Researcher: The binder, a nanobody, covers a patch of helix and adjoining loop on a bacterial Ner winged helix-turn-helix DNA-binding domain-containing protein.

Target: MSHQGMHPEDIKAAIRKRGVTLTELSVSLGYSEATVRNALIKPMPSVEPLIAKFIGKTLHEIWPDRWDKENIRIRPKTNRRKSKQSKTVRHCKK

Starting binder: EVQLVESGGGVVQPGGSLRLSCVASRISIKLGPVAWYRQTPGNQRDWLATIIGDDIRKYADSVKGRFTVSRDNAKNTVYLQMNSLRPEDTALYYCRDMMRSYWGQGTLVTVSS

Here is the predicted structure of the unmutated complex.
Amino acid sequence: MSHQGMHPEDIKAAIRKRGVTLTELSVSLGYSEATVRNALIKPMPSVEPLIAKFIGKTLHEIWPDRWDKENIRIRPKTNRRKSKQSKTVRHCKK
Amino acid sequence: EVQLVESGGGVVQPGGSLRLSCVASRISIKLGPVAWYRQTPGNQRDWLATIIGDDIRKYADSVKGRFTVSRDNAKNTVYLQMNSLRPEDTALYYCRDMMRSYWGQGTLVTVSS
């Protein structure tokens, strides 16, 4: 079963519709002003649960590739069956 | 009419304690994100504490260990327990419903000898 999750712009909109800026949310969670914005750009496992709770969605609904249906963090695996790991800069060393 | 009403402010000596209440009418703030702020004349409102659900509580460094945010969902109320008060805690204190960005009218806390 495929779940799309939320696009970063939809997450921003969900926050902004409450009349709260990304900066205000960051500060109200005890972080620096850029933290919520950064969490929409890159994985931030400690911040993501707080954003999810704030907008009233589960972690799986927002980030299905990062959190499973039980809302447990999906751990990255060393998996040679998924050749996408070969994109590292290690190629420069042959 | 939707309102948040802060209460519990007053005059207290340094080292004293006060408990502020934020009661909502005509909306439920049960389990929702609610934050406390304070403001001194000529300054922006400073964030102090946030409660989300029953279990997430966040505090600004300036009040951590002295202030505790809590809630009573049956009374549609959020509290700010303020201990070890200092003169610099003198301010107008506001609660904010972060789900809808409603503010209360504020309650004045004065800490002086």
């Amino acid at each position: 079963m495929s779940h799309q999750g939320m696009h970063p712009e939809d997450i921003k909109a969900a926050i902004r519709k409450r009349g709260v800026t990304l900066t205000e949310l960051s500060v109200s969670l005890g972080y620096s002003e850029a933290t919520v914005r950064n969490a929409l750009i890159k994985p931030m496992p400690s911040v993501e649960p707080l954003i999810a709770k704030f907008i009233g969605k589960t972690l799986h609904e927002i980030w299905p590739d990062r959190w499973d249906k039980e809302n447990i963090r999906i751990r990255p695996k060393t998996n040679r069956r998924k050749s996408k790991q070969s994109k590292t800069v290690r190629h420069c060393k042959k | 009419e939707v309102q948040l009403v802060e209460s519990g402010g007053g005059v207290v000596q340094p080292g004293g304690s006060l408990r502020l209440s934020c009661v909502a009418s005509r909306i439920s703030i049960k389990l929702g994100p609610v934050a406390w702020y304070r403001q001194t004349p000529g300054n922006q409102r400073d964030w102090l504490a946030t409660i989300i659900g029953d279990d997430i509580r966040k505090y600004a460094d300036s009040v951590k260990g002295r202030f505790t945010v809590s809630r009573d969902n049956a009374k549609n109320t959020v509290y700010l327990q303020m201990n070890s008060l200092r003169p610099e805690d003198t301010a107008l204190y506001y609660c904010r419903d972060m789900m809808r960005s409603y503010w209360g009218q504020g309650t004045l806390v004065t800490v002086s000898s």

Modeller: Numbering runs sequentially along each chain, without an antibody scheme. Every structure here, and every gain, loss or tie, is a computational estimate rather than a measurement.

Researcher: In the binder's CDR2, Thr50 hydrogen-bonds to the backbone of target Ser28, and Lys58 rests on target Leu29 and Leu50. With T50N and K58M, which way would binding move?

Modeller: Sharply downward, most likely. No reliable pose emerges, and neither substitution can be blamed alone. The starting design remains the incumbent, our best so far.

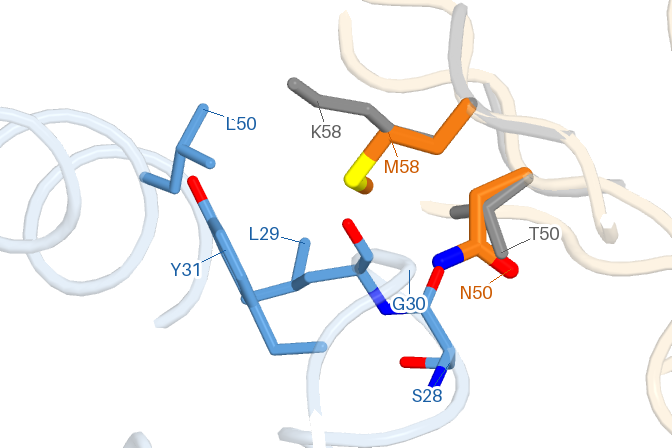
T50N and K58M laid onto the earlier pose near target Ser28, Leu29 and Leu50, with old side chains gray, new ones orange and target residues blue. Here and below, any dashes link polar atoms that lie close in one sampled model; the text follows the consensus of the predictions, so the two can differ.

Researcher: Evaluate I56T. This CDR2 isoleucine lies against target Leu50 and Lys53.

Modeller: Predicted affinity decreases. Threonine hydrogen-bonds to Lys53, but that probably fails to repay the lost nonpolar contact.

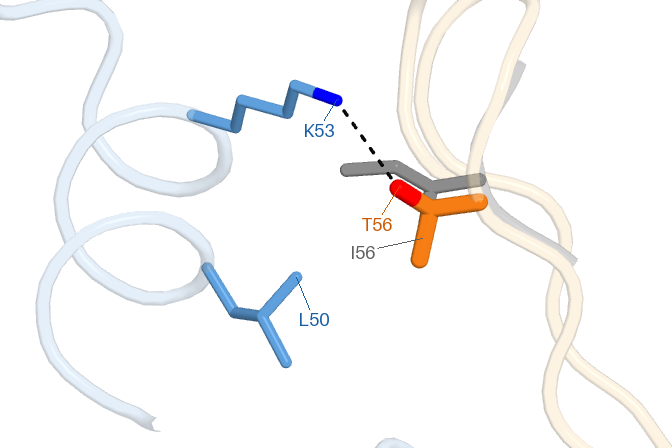
I56T with target Leu50 and Lys53.

Researcher: CDR3's Ser101 hydrogen-bonds to the backbone of target Arg18 and Gly19 and nestles against Gly19. Is binding better after S101Q?

Modeller: No, it is predicted to be much worse, with no dependable pose. Glutamine may be too long for such a close approach.

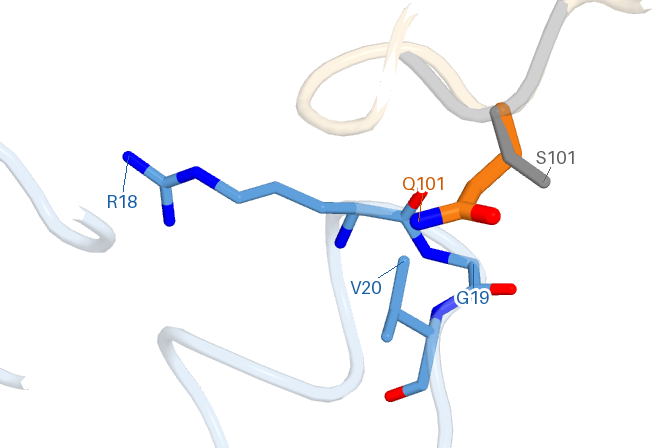
S101Q laid onto the earlier pose near target Arg18, Gly19 and Val20.

Researcher: Suppose the incumbent acquires K58R, at the lysine touching target Leu29 and Leu50. Where does binding go?

Modeller: Upward, most likely, and this mutant becomes the incumbent. Arginine gives up Leu50 but touches and hydrogen-bonds to both Tyr31 and Leu29, the latter through its backbone. Its guanidinium group offers more hydrogen-bond donors, which may help here.

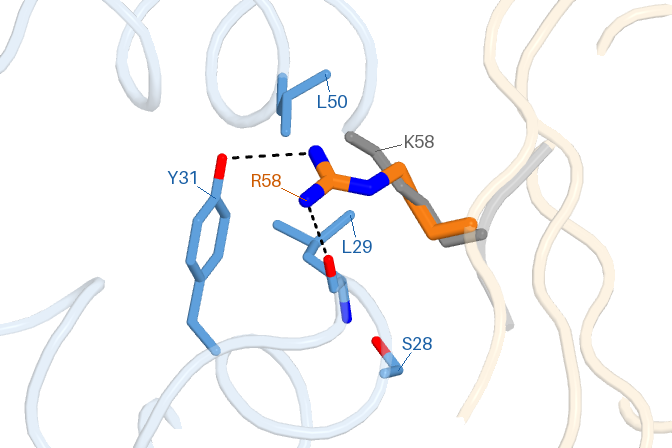
K58R with target Leu29, Tyr31 and Leu50.

Researcher: Assess I29L, at a CDR1 position with no steady target contact.

Modeller: Computed affinity falls. Leucine makes no steady contact either, so the interface offers no explanation.

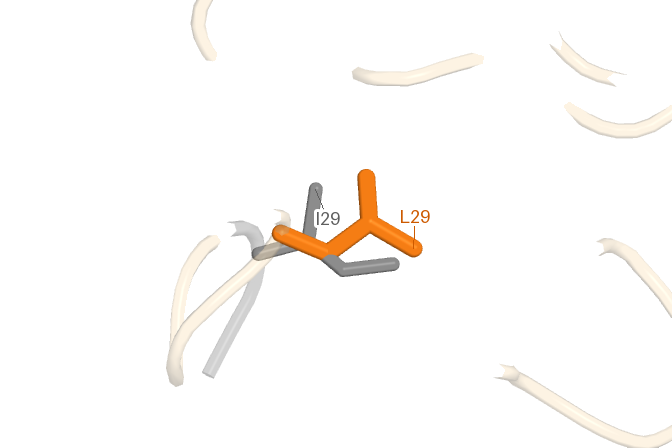
I29L, with no target residue close enough to draw.

Researcher: Gly32 in CDR1 also lacks a lasting contact. Does G32S improve binding?

Modeller: No, the prediction is worse. Serine gains no partner, and binder Ser101 loses its backbone bond to target Arg18. Glycine may permit a loop shape that serine disfavors.

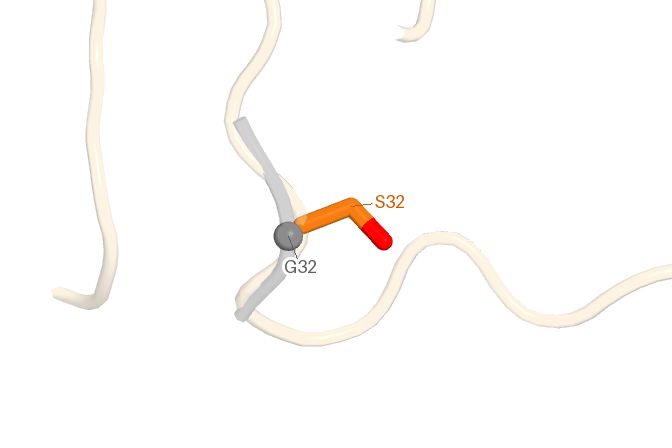
G32S, with no target residue close enough to draw.

Researcher: CDR1's Pro33 sits against target Phe54. Which direction would P33F take binding?

Modeller: Strongly upward, the predictions say, making it the incumbent. The ring reaches target Leu29, Lys53 and Phe54, and binder Met99 also meets Phe54. Covering this largely nonpolar patch apparently outweighs losses elsewhere, including binder Asp55's salt bridge to Lys53.

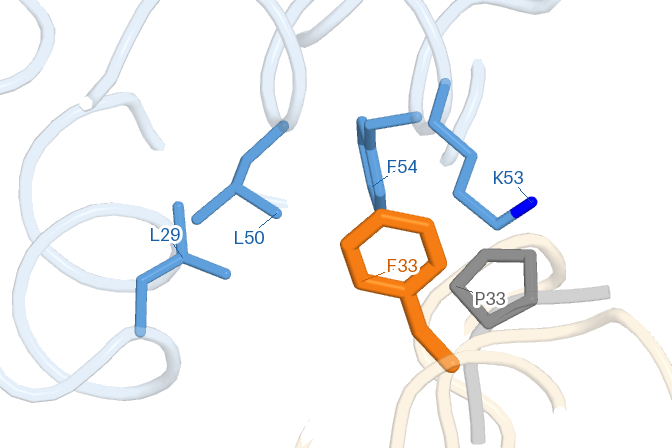
P33F with target Leu29, Lys53 and Phe54.

Researcher: Evaluate F33L with S101D. Binder Phe33 has those three partners, while Ser101 touches and hydrogen-bonds to target Gly19.

Modeller: Predicted affinity drops steeply, and no credible pose remains. Losing the ring or putting a charge beside the target's backbone could each be responsible.

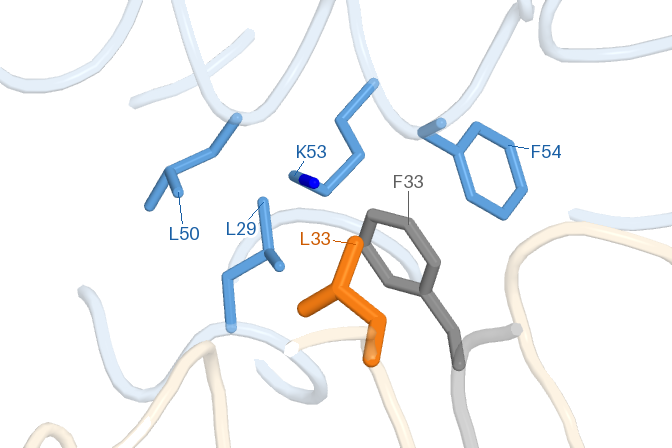
F33L with target Leu29, Lys53 and Phe54.

Researcher: Is binding better after L31F and T50P? CDR1's Leu31 has no steady partner, and Thr50 bonds to target Ser28.

Modeller: It is predicted to be far worse, with no trustworthy pose. Proline cannot donate that hydrogen bond and may distort the strand, though the added phenylalanine could also be at fault.

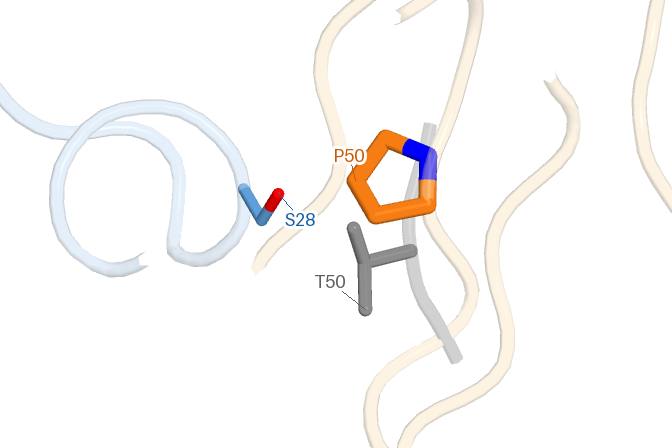
T50P with target Ser28.

Researcher: If S101E replaces the serine bonded to target Gly19, how would binding move?

Modeller: Far downward, most likely. Glutamate still touches Gly19 but lacks the hydrogen bond, and binder Phe33 slips off target Lys53. A long, charged side chain seems a poor fit.

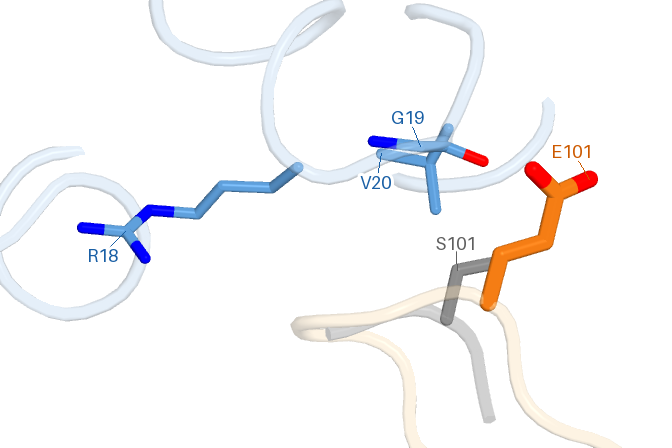
S101E with target Arg18, Gly19 and Val20.

Researcher: Assess M98F. In the incumbent, this CDR3 methionine leans on target Ser28.

Modeller: Computed affinity decreases greatly. Phenylalanine touches more of the target, Val20, Leu25, Ser28 and Phe54, yet binder Phe33 loses Lys53. The rigid ring may crowd a space that flexible methionine accommodates.

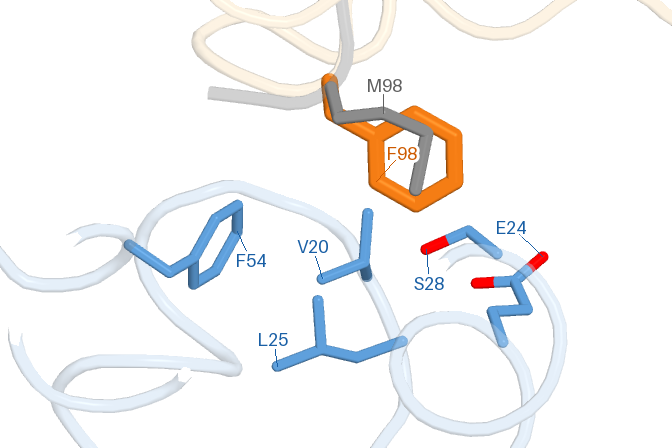
M98F with target Val20, Leu25, Ser28 and Phe54.

Researcher: Binder Phe33 spans target Leu29, Lys53 and Phe54. Is F33I better?

Modeller: No, worse by prediction. Isoleucine keeps Lys53 and Phe54 but misses Leu29, suggesting that the ring's reach matters. Other contacts reshuffle, and binder Arg96 loses its salt bridge to target Glu24.

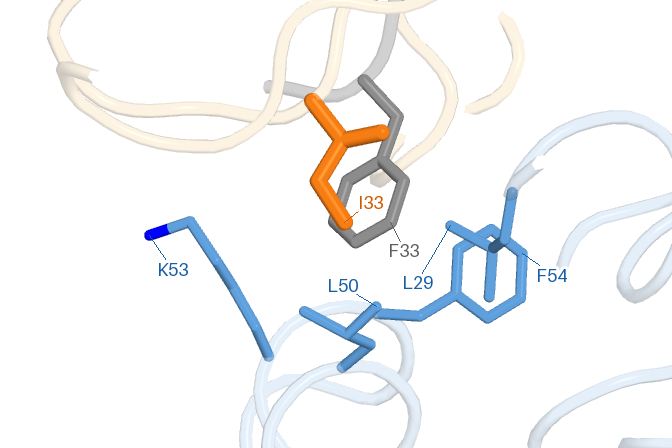
F33I with target Leu29, Lys53 and Phe54.

Researcher: Imagine I29L together with L31G, at two CDR1 positions without steady contacts. Which way does binding go?

Modeller: Upward, most likely, and this pair joins the incumbent. Binder Leu29 still has no steady partner, and Gly31 only grazes target Lys53, so contacts explain little. I29L alone hurt an earlier incumbent, which hints at glycine freeing the loop, but no mutant isolates L31G.

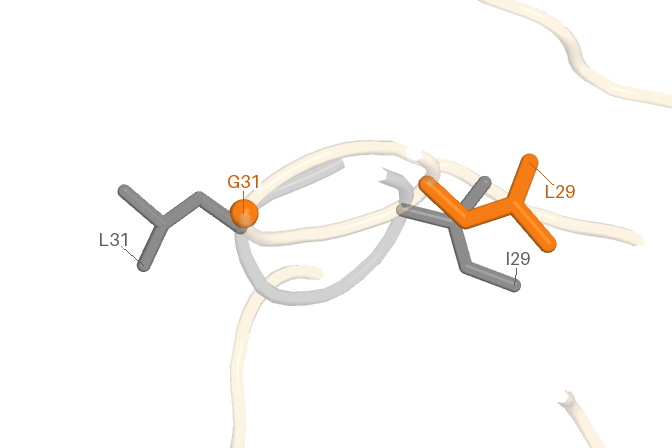
I29L and L31G, with no target residue close enough to draw.

Researcher: Evaluate S101Y, again at the serine bonded to target Gly19.

Modeller: Predicted affinity falls a long way. Tyrosine touches target Lys17, Arg18 and Gly19 and bonds to the Lys17 backbone. However, the Gly19 bond goes, as does binder Arg96's salt bridge to target Glu24, so the bulk probably displaces CDR3.

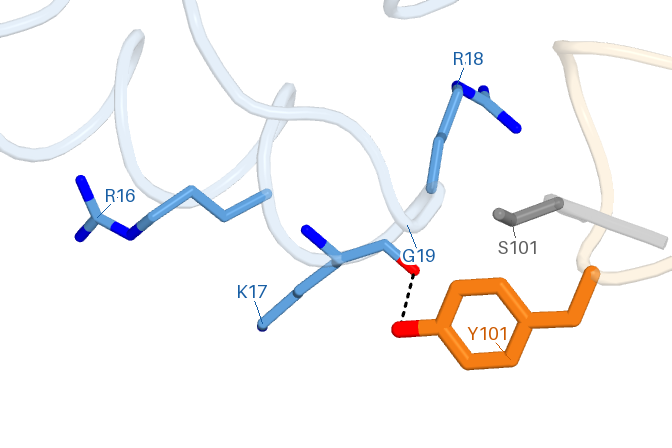
S101Y with target Lys17, Arg18 and Gly19.

Researcher: Is binding better with F33N and S101T, replacing the ring on target Leu29, Lys53 and Phe54 and the serine on Gly19?

Modeller: No, it is modelled as worse. Asparagine merely brushes Leu29 and Phe54, and threonine touches Gly19 without bonding. Binder Trp47 also loses its hydrogen bond to target Ser28. Either substitution could contribute.

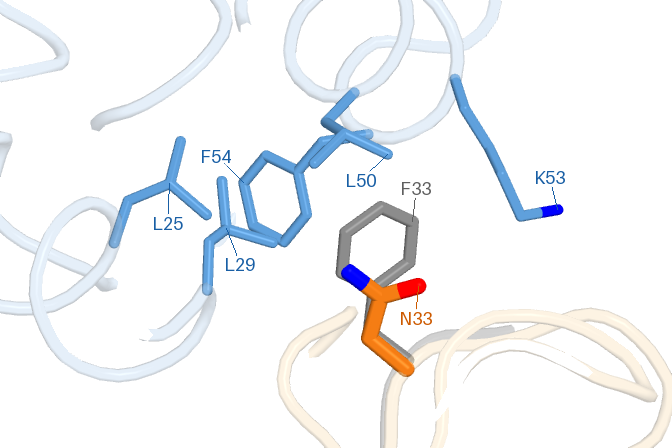
F33N with target Leu29, Lys53 and Phe54.

Researcher: What would T50I do, at the threonine bonded to target Ser28's backbone?

Modeller: It would most likely lower binding. Isoleucine touches Ser28 but has no hydroxyl to bond with. Binder Tyr37 picks up a hydrogen bond to Ser28, apparently not enough to compensate.

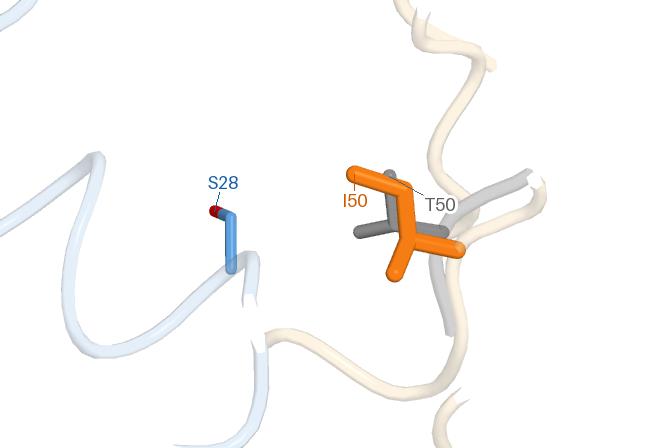
T50I with target Ser28.

Researcher: Assess R58K. Binder Arg58 now touches target Leu29 and bonds to its backbone.

Modeller: There is no discernible effect on predicted affinity, so arginine stays. Lysine keeps the contact without the bond. Arginine no longer holds target Tyr31 in this incumbent, which may be why its earlier advantage has faded.

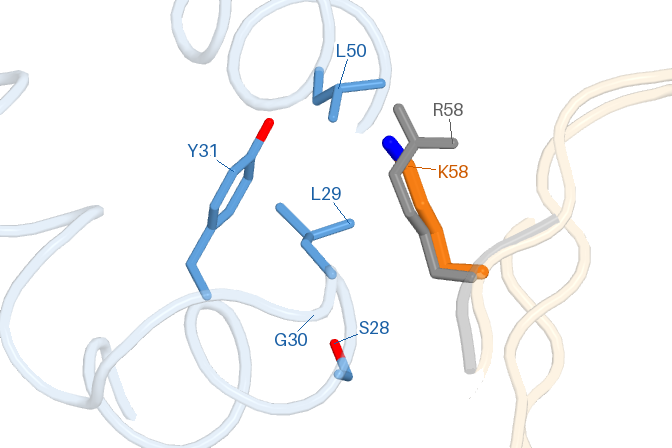
R58K with target Leu29, Tyr31 and Leu50.

Researcher: CDR3's Arg100 only skims target Arg18. Is binding better after R100Q?

Modeller: Not better; the prediction is about unchanged, and the incumbent stands. Glutamine skims Arg18 too, suggesting this side chain contributes little.

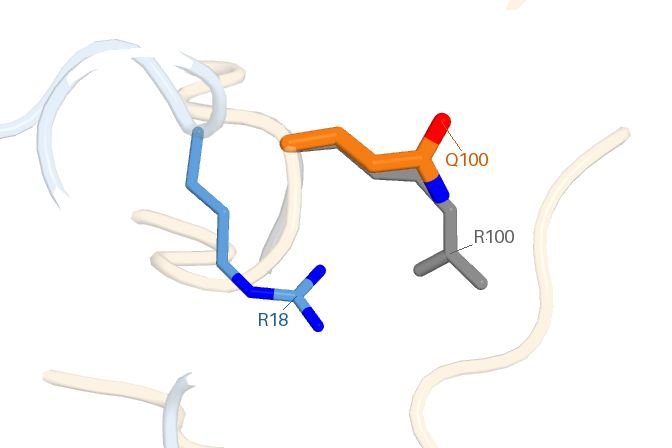
R100Q with target Arg18.

Researcher: Which design comes out best overall?

Modeller: The one carrying I29L, L31G, P33F and K58R, predicted to bind far better than the start, with a confidently modelled interface.

Final binder: EVQLVESGGGVVQPGGSLRLSCVASRISLKGGFVAWYRQTPGNQRDWLATIIGDDIRRYADSVKGRFTVSRDNAKNTVYLQMNSLRPEDTALYYCRDMMRSYWGQGTLVTVSS

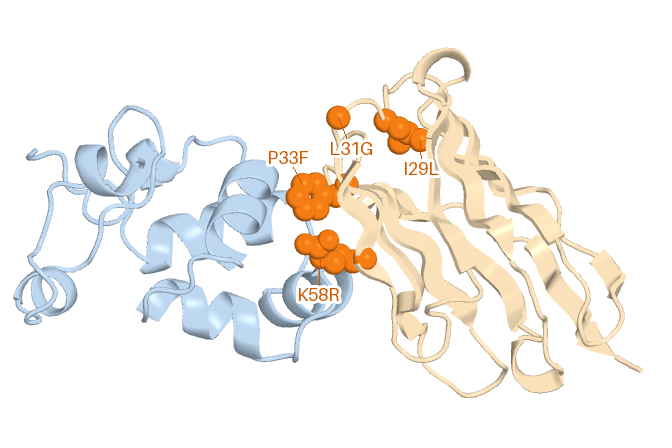
The final complex, with the target pale blue, the binder pale orange and side chains that differ from the start as orange spheres.

Researcher: So what does this target want from a binder?

Modeller: The predictions favor an aromatic ring at binder position 33, covering target Leu29, Lys53 and Phe54. They also favor small hydroxyl side chains that bond to the target's backbone: Thr50 to Ser28, and Ser101 to Gly19. Position 58 suits a long, basic residue, with arginine ahead only in the earlier setting.

Around these, the best model keeps binder Trp47 on target Val27, Ser28 and Gly30, binder Arg96 paired with target Glu24, and binder Met99 on target Arg18 and Phe54, although none of these binder residues was varied. The predictions prefer flexible methionine at binder position 98, isoleucine at 56, glycine at 32, and Gly31 together with Leu29. They argue against larger or acidic residues at 101, a ring at 98, smaller residues at 33 and loss of the hydroxyl at 50, even where the replacement touches more of the target.